Mutating an antibody against a GIY-YIG domain protein

A lone tryptophan sits on a helix of the target, a GIY-YIG domain-containing protein from Cyanophyceae. The starting antibody Fv is modelled across this helix and the neighbouring strands. Every structure and binding effect described here is computed, and none is measured.

Target sequence: MTSGIYIMTNKSNGNRYVGYSENIEVSYAENIRQLKEGTFGKKFESLVRDFETFGENAFICGVLEVTANDSSLMEKRSKYWKDLIQSEYNQHSS

Starting antibody: VH: QVQLVQSGAEVKKPGASVKVSCKASGYTSTEDFIHWVRQAPGQGLEWMGRIELDYGLTKYAPRLQDRVTMTRDTSTSTVYMELSSLRSEDTAVYYCARQLYDEPLTIGVWGQGTTVTVSS VL: DVVMTQSPLSLPVTLGQPASISCKSSQSFLEILGFDPLNWFQQRPGQSPRRLIYKVSERASGVPDRFSGSGSGTDFTLKISRVEAEDVGVYYCMQFEPDLITFGQGTRLEIK

In silico complex, binder last:
């Protein structure tokens, strides 16, 4: 069980999603299931659209940083990574 | 500007432990990582591990994980590396090095090094 | 485990001439990260290492422009366009496996 910050990368276009979780492996599998079922958060419209276009096999998961299982720390570290790499799937037009 | 100042040289016998300190001066972020790297005489650089300053999260090189411990004191901006069960091959210069918060996956600042000699 | 291999291990160079050092990684993180976490360090005799290059080609502050880095994926190069006397030392490449560091063996640059 790995708690920390992870990345999902679309190998077809290089677009990236940064998330955090107390169990990265479980959360990645759940993200894929939600993307397949169309229940992934609608504020991530570009990720949903690209998943439909390129399919599951276009995506790869990696661990960016192992952290303590502390939600405020993980949120802070997640924001750090999002800002640093400018992850495309985390950008919102709101 | 940030500087890393390490404790002075140590001479130890086999089987003992050594604890080296590394104090950050100048502006520092508690979100930085401090890495420890050693260099045996005439040899290259060997990564030993790192510690995250804010929560004290550590990761150690697998080869050393049973003998190395890293701790920090945030009130003094100081980290410590302790290596136990010393052997003659642990004779080296020990460096602390700082991975800055806003420059991920690089090492921007190095300490001056601490010579540890293990001899009988 | 990532292995970083430098060549040559010893590099005698005539003052004022160019120098080139190769670094090869057994594994690439470019696809996952969108950049290569490849760094170059210089260690002058009797001194601590000093950062020269990060993210393959970005010069650190205060590093002369005669130093340049290039490469992608698993193959990387440090170049010195005109070697000066103060460039004597050992040069190391280093790659982050995001949570782990690996150094090359080092390349000793000397003036012949």
């Amino acid at each position: 069980m790995t708690s920390g910050i992870y990345i999902m990368t679309n190998k077809s276009n290089g677009n990236r999603y940064v998330g955090y979780s107390e169990n990265i492996e479980v959360s990645y599998a759940e993200n894929i299931r939600q993307l397949k079922e169309g229940t992934f958060g609608k504020k991530f419209e570009s990720l949903v659209r690209d998943f439909e276009t390129f399919g599951e096999n276009a995506f790869i998961c990696g661990v960016l940083e192992v952290t303590a299982n502390d939600s405020s720390l993980m949120e802070k570290r997640s924001k750090y990574w999002k800002d640093l790499i400018q992850s495309e799937y985390n950008q919102h037009s709101s | 500007q940030v500087q890393l100042v390490q404790s002075g040289a140590e001479v130890k016998k086999p089987g003992a432990s050594v604890k080296v300190s590394c104090k950050a001066s100048g502006y520092t972020s508690t979100e930085d990582f401090i890495h420890w790297v050693r260099q045996a005489p005439g040899q290259g650089l060997e990564w030993m591990g790192r510690i995250e300053l804010d929560y004290g999260l550590t990761k150690y090189a697998p080869r050393l994980q049973d003998r190395v411990t890293m701790t920090r004191d945030t009130s003094t901006s100081t980290v410590y590396m302790e290596l136990s069960s010393l052997r003659s091959e642990d004779t080296a210069v020990y460096y602390c090095a700082r991975q800055l918060y806003d420059e991920p996956l690089t090492i921007g600042v190095w300490g001056q090094g601490t010579t540890v000699t293990v001899s009988s | 485990d990532v292995v970083m291999t430098q060549s040559p291990l010893s590099l005698p160079v005539t003052l004022g001439q160019p120098a080139s050092i190769s670094c090869k990684s057994s594994q690439s993180f470019l696809e996952i990260l969108g950049f290569d976490p490849l760094n170059w360090f210089q260690q002058r005799p009797g001194q601590s290492p000093r950062r020269l290059i990060y993210k393959v080609s970005e010069r650190a502050s205060g590093v002369p422009d005669r130093f340049s880095g290039s490469g992608s994926g698993t193959d990387f190069t440090l170049k010195i366009s005109r070697v000066e006397a103060e460039d004597v030392g050992v040069y190391y490449c280093m790659q982050f496996e995001p949570d782990l560091i690996t150094f090359g063996q080092g390349t000793r640059l000397e003036i012949k």

The prefixes H: and L: mark the antibody's heavy and light chains, each numbered sequentially, while target residues have no prefix. Each mutant is compared with the parent sequence, the best design so far.

1. What does I to L at position L:32 do? This CDR-L1 isoleucine rests against I60 and makes a backbone hydrogen bond to T9. The mutant scores above the parent sequence and replaces it. Leucine keeps those contacts, reaches I7 and G62, and adds a backbone bond to R16. Branching farther from the backbone probably suits this patch on the strands.

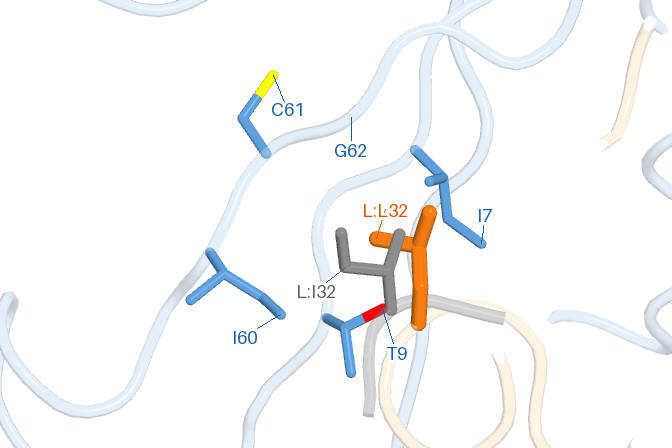
I to L at position L:32, with the old side chain gray, the new orange, and target residues I7, T9, I60 and G62 blue. Each close-up shows one of several predicted models, with close polar atoms joined by dashes; the text goes by what most predictions agree on, which may be fewer bonds.

2. How do F to W at position H:33 and P to L at position H:104 fare together? The CDR-H1 phenylalanine lies against R77 and Y80, and the CDR-H3 proline grazes L84. The pair ranks far worse. No reliable placement emerges; either larger side chain might crowd the helix.

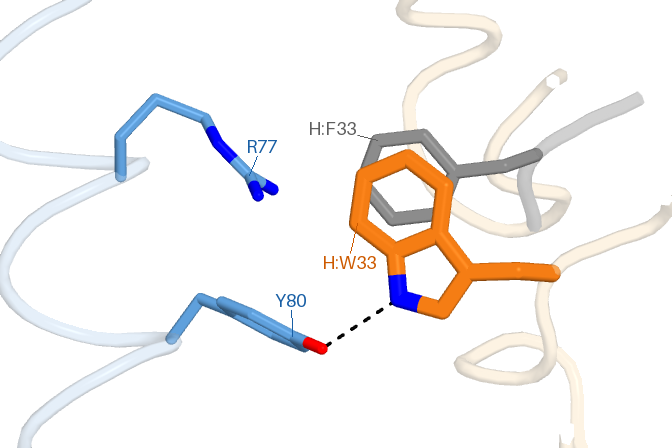
F to W at position H:33, beside R77 and Y80.

3. What follows from D to S at position H:54 with L to F at position L:32? The CDR-H2 aspartate forms a salt bridge with K76, and the leucine covers I7, I60 and G62. These mutations are predicted to destabilize the complex greatly. The geometry is uncertain, and although serine cannot keep the charge pairing, its share of the loss is unknown.

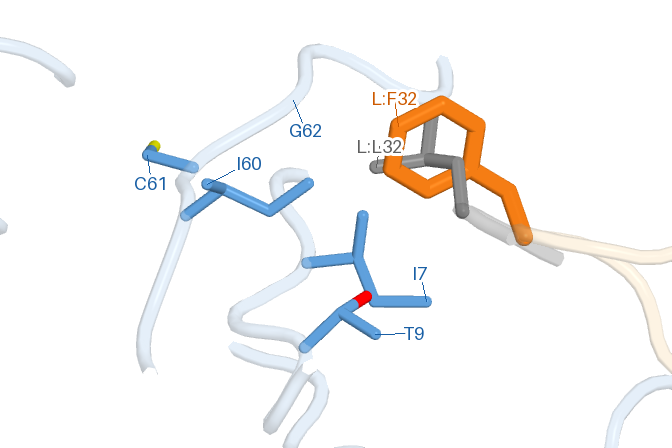
L to F at position L:32, near I7, T9, I60 and G62.

4. What about R to L at position H:50 with E to Y at position L:31? The CDR-H2 arginine brushes E65, while the CDR-L1 glutamate meets K11 and has a backbone bond to R16. This mutant scores below the parent sequence. H:L50 makes no lasting contact, and L:Y31 takes over T9, I60 and G62 from L:L32, suggesting that the ring displaces a well-fitted neighbour.

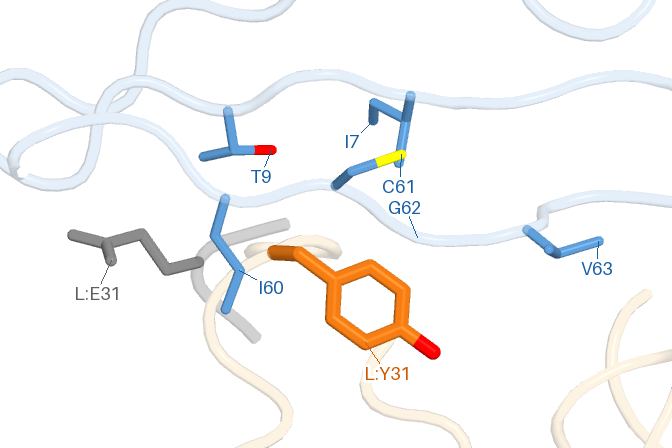
E to Y at position L:31, near I7, T9, I60 and G62, with the old binder overlaid on the new pose.

5. What happens with E to K at position H:52, L to F at position L:32 and F to Y at position L:35? The leucine occupies the strand patch, while H:E52 and L:F35 lightly touch R77 and I85, respectively. The combination ranks far worse. Lysine might repel R77, but there is no dependable structure to show the cause.

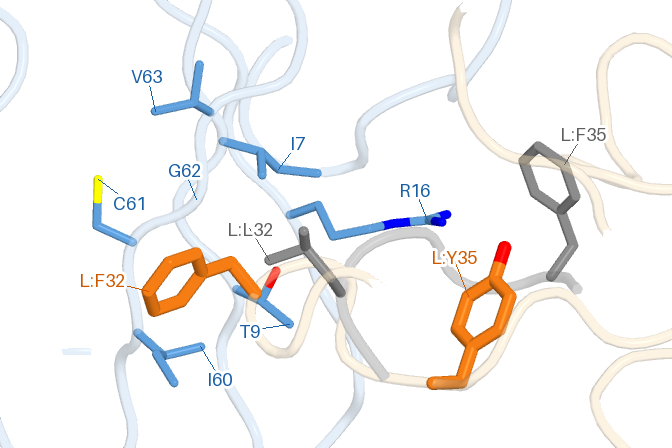
L to F at position L:32 and F to Y at position L:35, with I7, T9, R16 and I60.

6. What does L to F at position L:32 do alone? Besides covering I7, I60 and G62, leucine makes backbone bonds to T9 and R16. The mutant scores far below the parent sequence. Phenylalanine settles against I7, R16 and L64, the antibody shifts, and H:D54 loses its salt bridge to K76. The ring seems too bulky, which could also account for mutants 3 and 5.

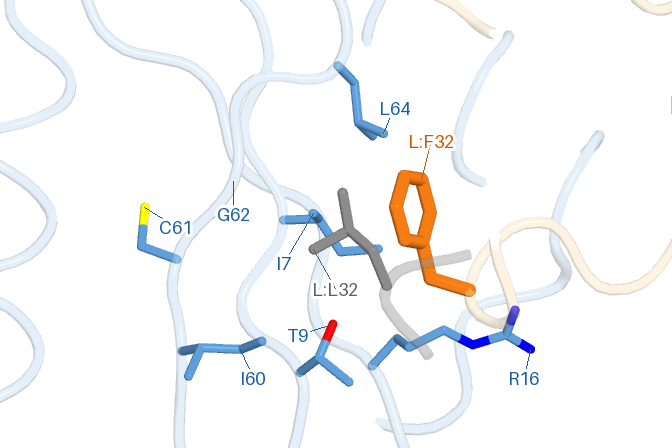
L to F at position L:32, among I7, R16, I60, G62 and L64.

7. How does L to Q at position L:32 compare, replacing the same leucine on I7, I60 and G62? It is predicted to destabilize the complex severely. The antibody cannot be placed with confidence, plausibly because a polar amide is a poor partner for isoleucines.

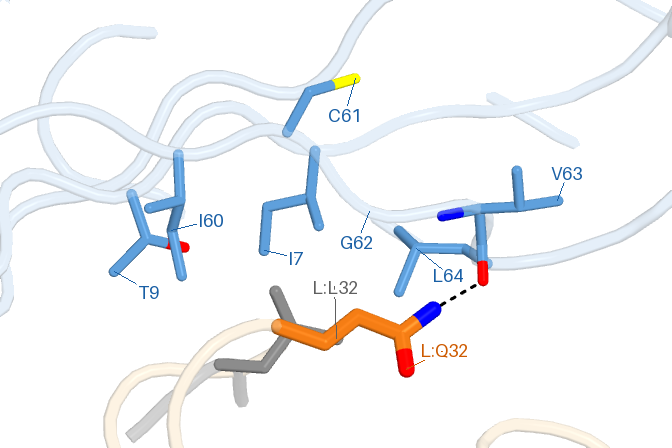
L to Q at position L:32, facing I7, T9, I60 and G62.

8. What comes of D to W at position L:99? This CDR-L3 aspartate skims L64, E65 and V66. The mutant ranks worse. Tryptophan only grazes V63, while L:L32 loses G62 and H:Y55 loses K76, so the bulk appears to disturb more packing than it supplies.

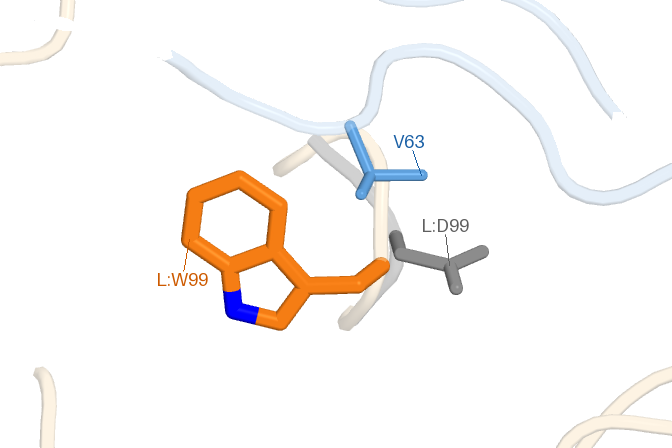
D to W at position L:99, near V63, with the old binder overlaid on the new pose.

9. What is the effect of Y to N at position H:55? The CDR-H2 tyrosine leans on L73 and K76. Asparagine scores below it. The shorter side chain scarcely reaches K76, and a new salt bridge from H:E52 to R77 apparently cannot make up for the missing ring.

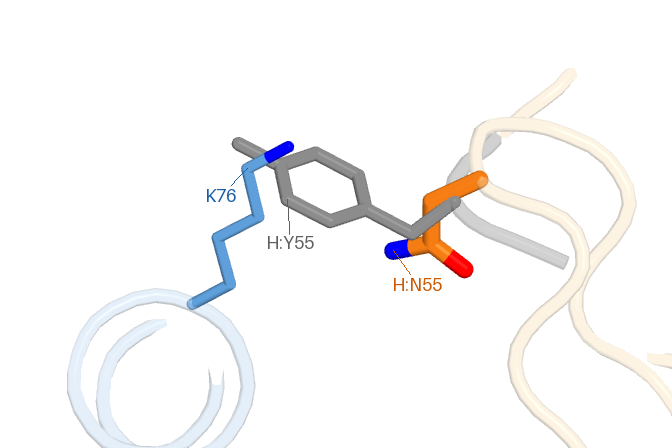
Y to N at position H:55, near K76, with the old binder overlaid on the new pose.

10. Where do L to P at position L:32 and F to I at position L:35 lead? The leucine sits on the strands, bonded to T9 and R16, and the phenylalanine brushes I85. The result ranks far worse. No trustworthy arrangement is found. Proline lacks a backbone NH and may distort CDR-L1, though neither mutation is isolated here.

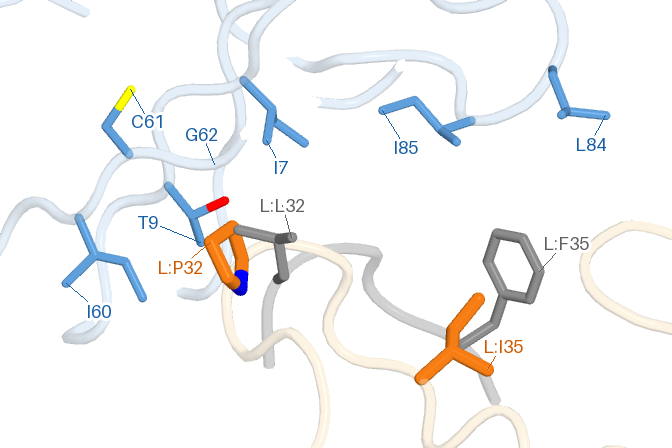
L to P at position L:32 and F to I at position L:35, with I7, T9, I60, L84 and I85.

11. How do Y to F at position H:101 and E to M at position L:97 fare? The CDR-H3 tyrosine rests on Y80, and the CDR-L3 glutamate has no consistent partner. Together they are predicted to stabilize the complex, and both are carried forward. H:F101 lies along K76 and R77 with a backbone bond to R77, and H:E103 gains a backbone bond to Y80. L:M97 has no steady contact in this model. The plain ring may suit the hydrocarbon stems of K76 and R77, but removing the glutamate's charge could also matter.

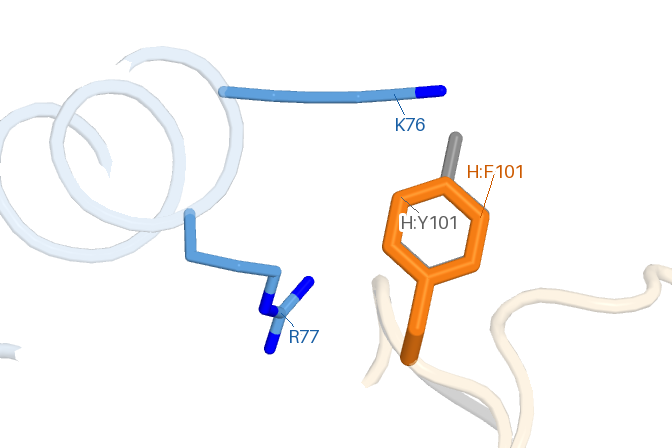
Y to F at position H:101, beside K76 and R77, with the old binder overlaid on the new pose.

12. What about F to Y at position H:33, E to D at position H:103 and F to I at position L:35? H:F33 just reaches E65 and R77, H:E103 has its backbone bond to Y80, and L:F35 now lies on L84. This mutant ranks better and becomes the parent sequence. H:Y33 hydrogen-bonds to E65 and R77, while H:D103 and L:I35 keep their predecessors' contacts. Elsewhere, H:L105 gains a backbone bond to Y80. The added hydroxyl plausibly suits its charged neighbours, though it cannot be credited separately.

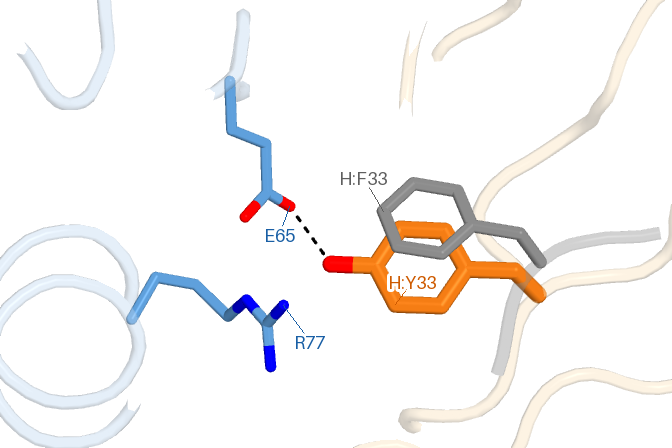
F to Y at position H:33, beside E65 and R77.

13. What results from F to Y at position H:101, I to V at position L:35 and D to Y at position L:99? The phenylalanine contacts K76 and R77, the isoleucine meets L84, and the aspartate now hydrogen-bonds to the V66 backbone. The trio scores far below the parent sequence. Its contacts cannot be read reliably, but a large ring at L:99 may be unwelcome, as in mutant 8.

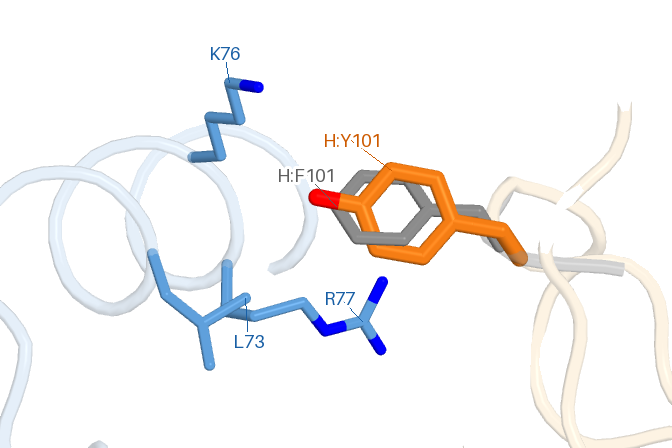
F to Y at position H:101, near L73, K76 and R77, with the mutant overlaid on the earlier pose.

14. What do R to G at position H:50, G to K at position L:34 and P to Q at position L:98 do? The arginine bonds to the V66 backbone, the glycine grazes R16, and the proline sits against E65 and W81. They are predicted to destabilize the complex strongly. L:K34 meets G14 and R16, but H:G50 loses hold of the target, L:Q98 only skims V63, and H:Y33 releases R77. These losses probably outweigh the gains, which include H:P104 against Y80 and W81.

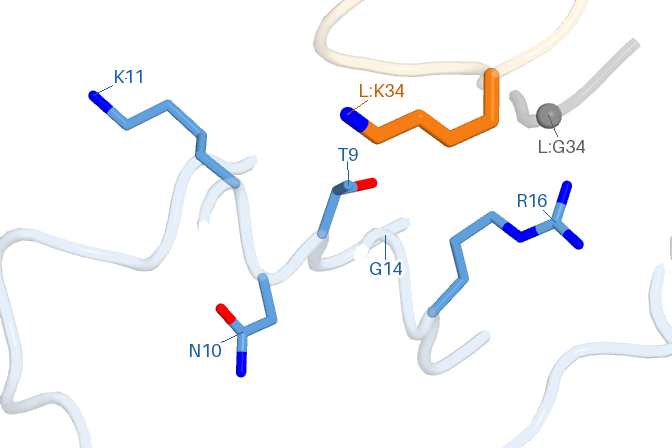
G to K at position L:34, near K11, G14 and R16.

15. What happens with I to F at position L:35, where isoleucine rests on L84? The mutant ranks far worse. Phenylalanine touches both L84 and I85, so the contacts do not explain the drop. This single reversal does show that isoleucine is favored in this background.

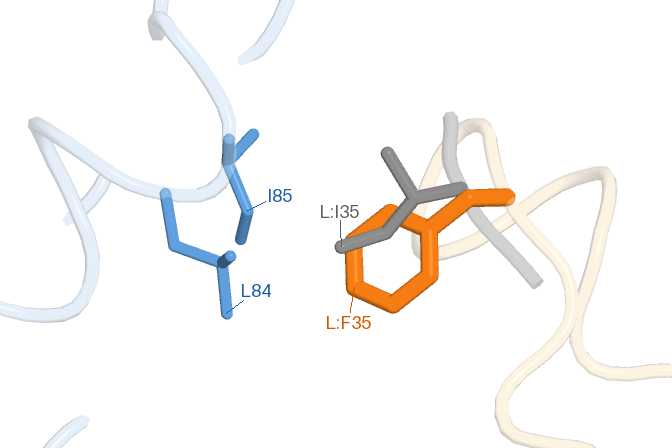
I to F at position L:35, beside L84 and I85.

The best design is mutant 12, which ranks far better than the start and has a confidently predicted interface. Its new residues are H:Y33, H:F101, H:D103, L:L32, L:I35 and L:M97.

Final antibody: VH: QVQLVQSGAEVKKPGASVKVSCKASGYTSTEDYIHWVRQAPGQGLEWMGRIELDYGLTKYAPRLQDRVTMTRDTSTSTVYMELSSLRSEDTAVYYCARQLFDDPLTIGVWGQGTTVTVSS VL: DVVMTQSPLSLPVTLGQPASISCKSSQSFLELLGIDPLNWFQQRPGQSPRRLIYKVSERASGVPDRFSGSGSGTDFTLKISRVEAEDVGVYYCMQFMPDLITFGQGTRLEIK

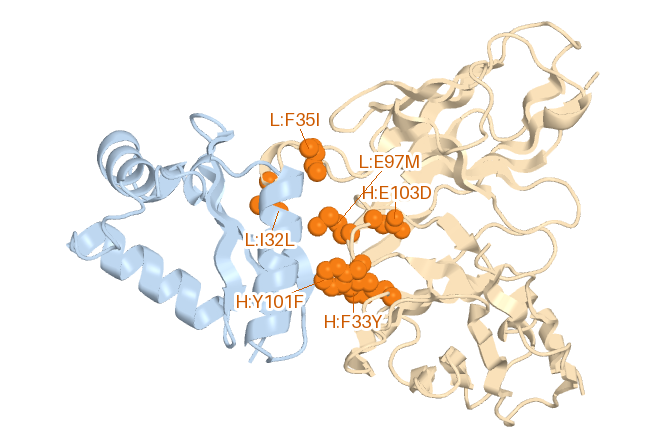
The final complex, with the target pale blue, the binder pale orange and the side chains that differ from the start as orange spheres.

The predictions most clearly favor aliphatic side chains in CDR-L1: leucine at L:32 on I7, I60 and G62, and isoleucine at L:35 on L84. They also prefer tyrosine to asparagine at H:55, beside L73. Evidence from combined mutations supports tyrosine at H:33 bonding to E65 and R77, and phenylalanine at H:101 along K76 and R77. In the final model, nonpolar H:L105, L:M97 and L:P98 surround the tryptophan, W81, while CDR-H3 makes backbone bonds to Y80, and H:R50 and L:D99 bond to the V66 backbone. The predictions favor keeping these contacts and avoiding phenylalanine or glutamine at L:32, phenylalanine at L:35 and large rings at L:99.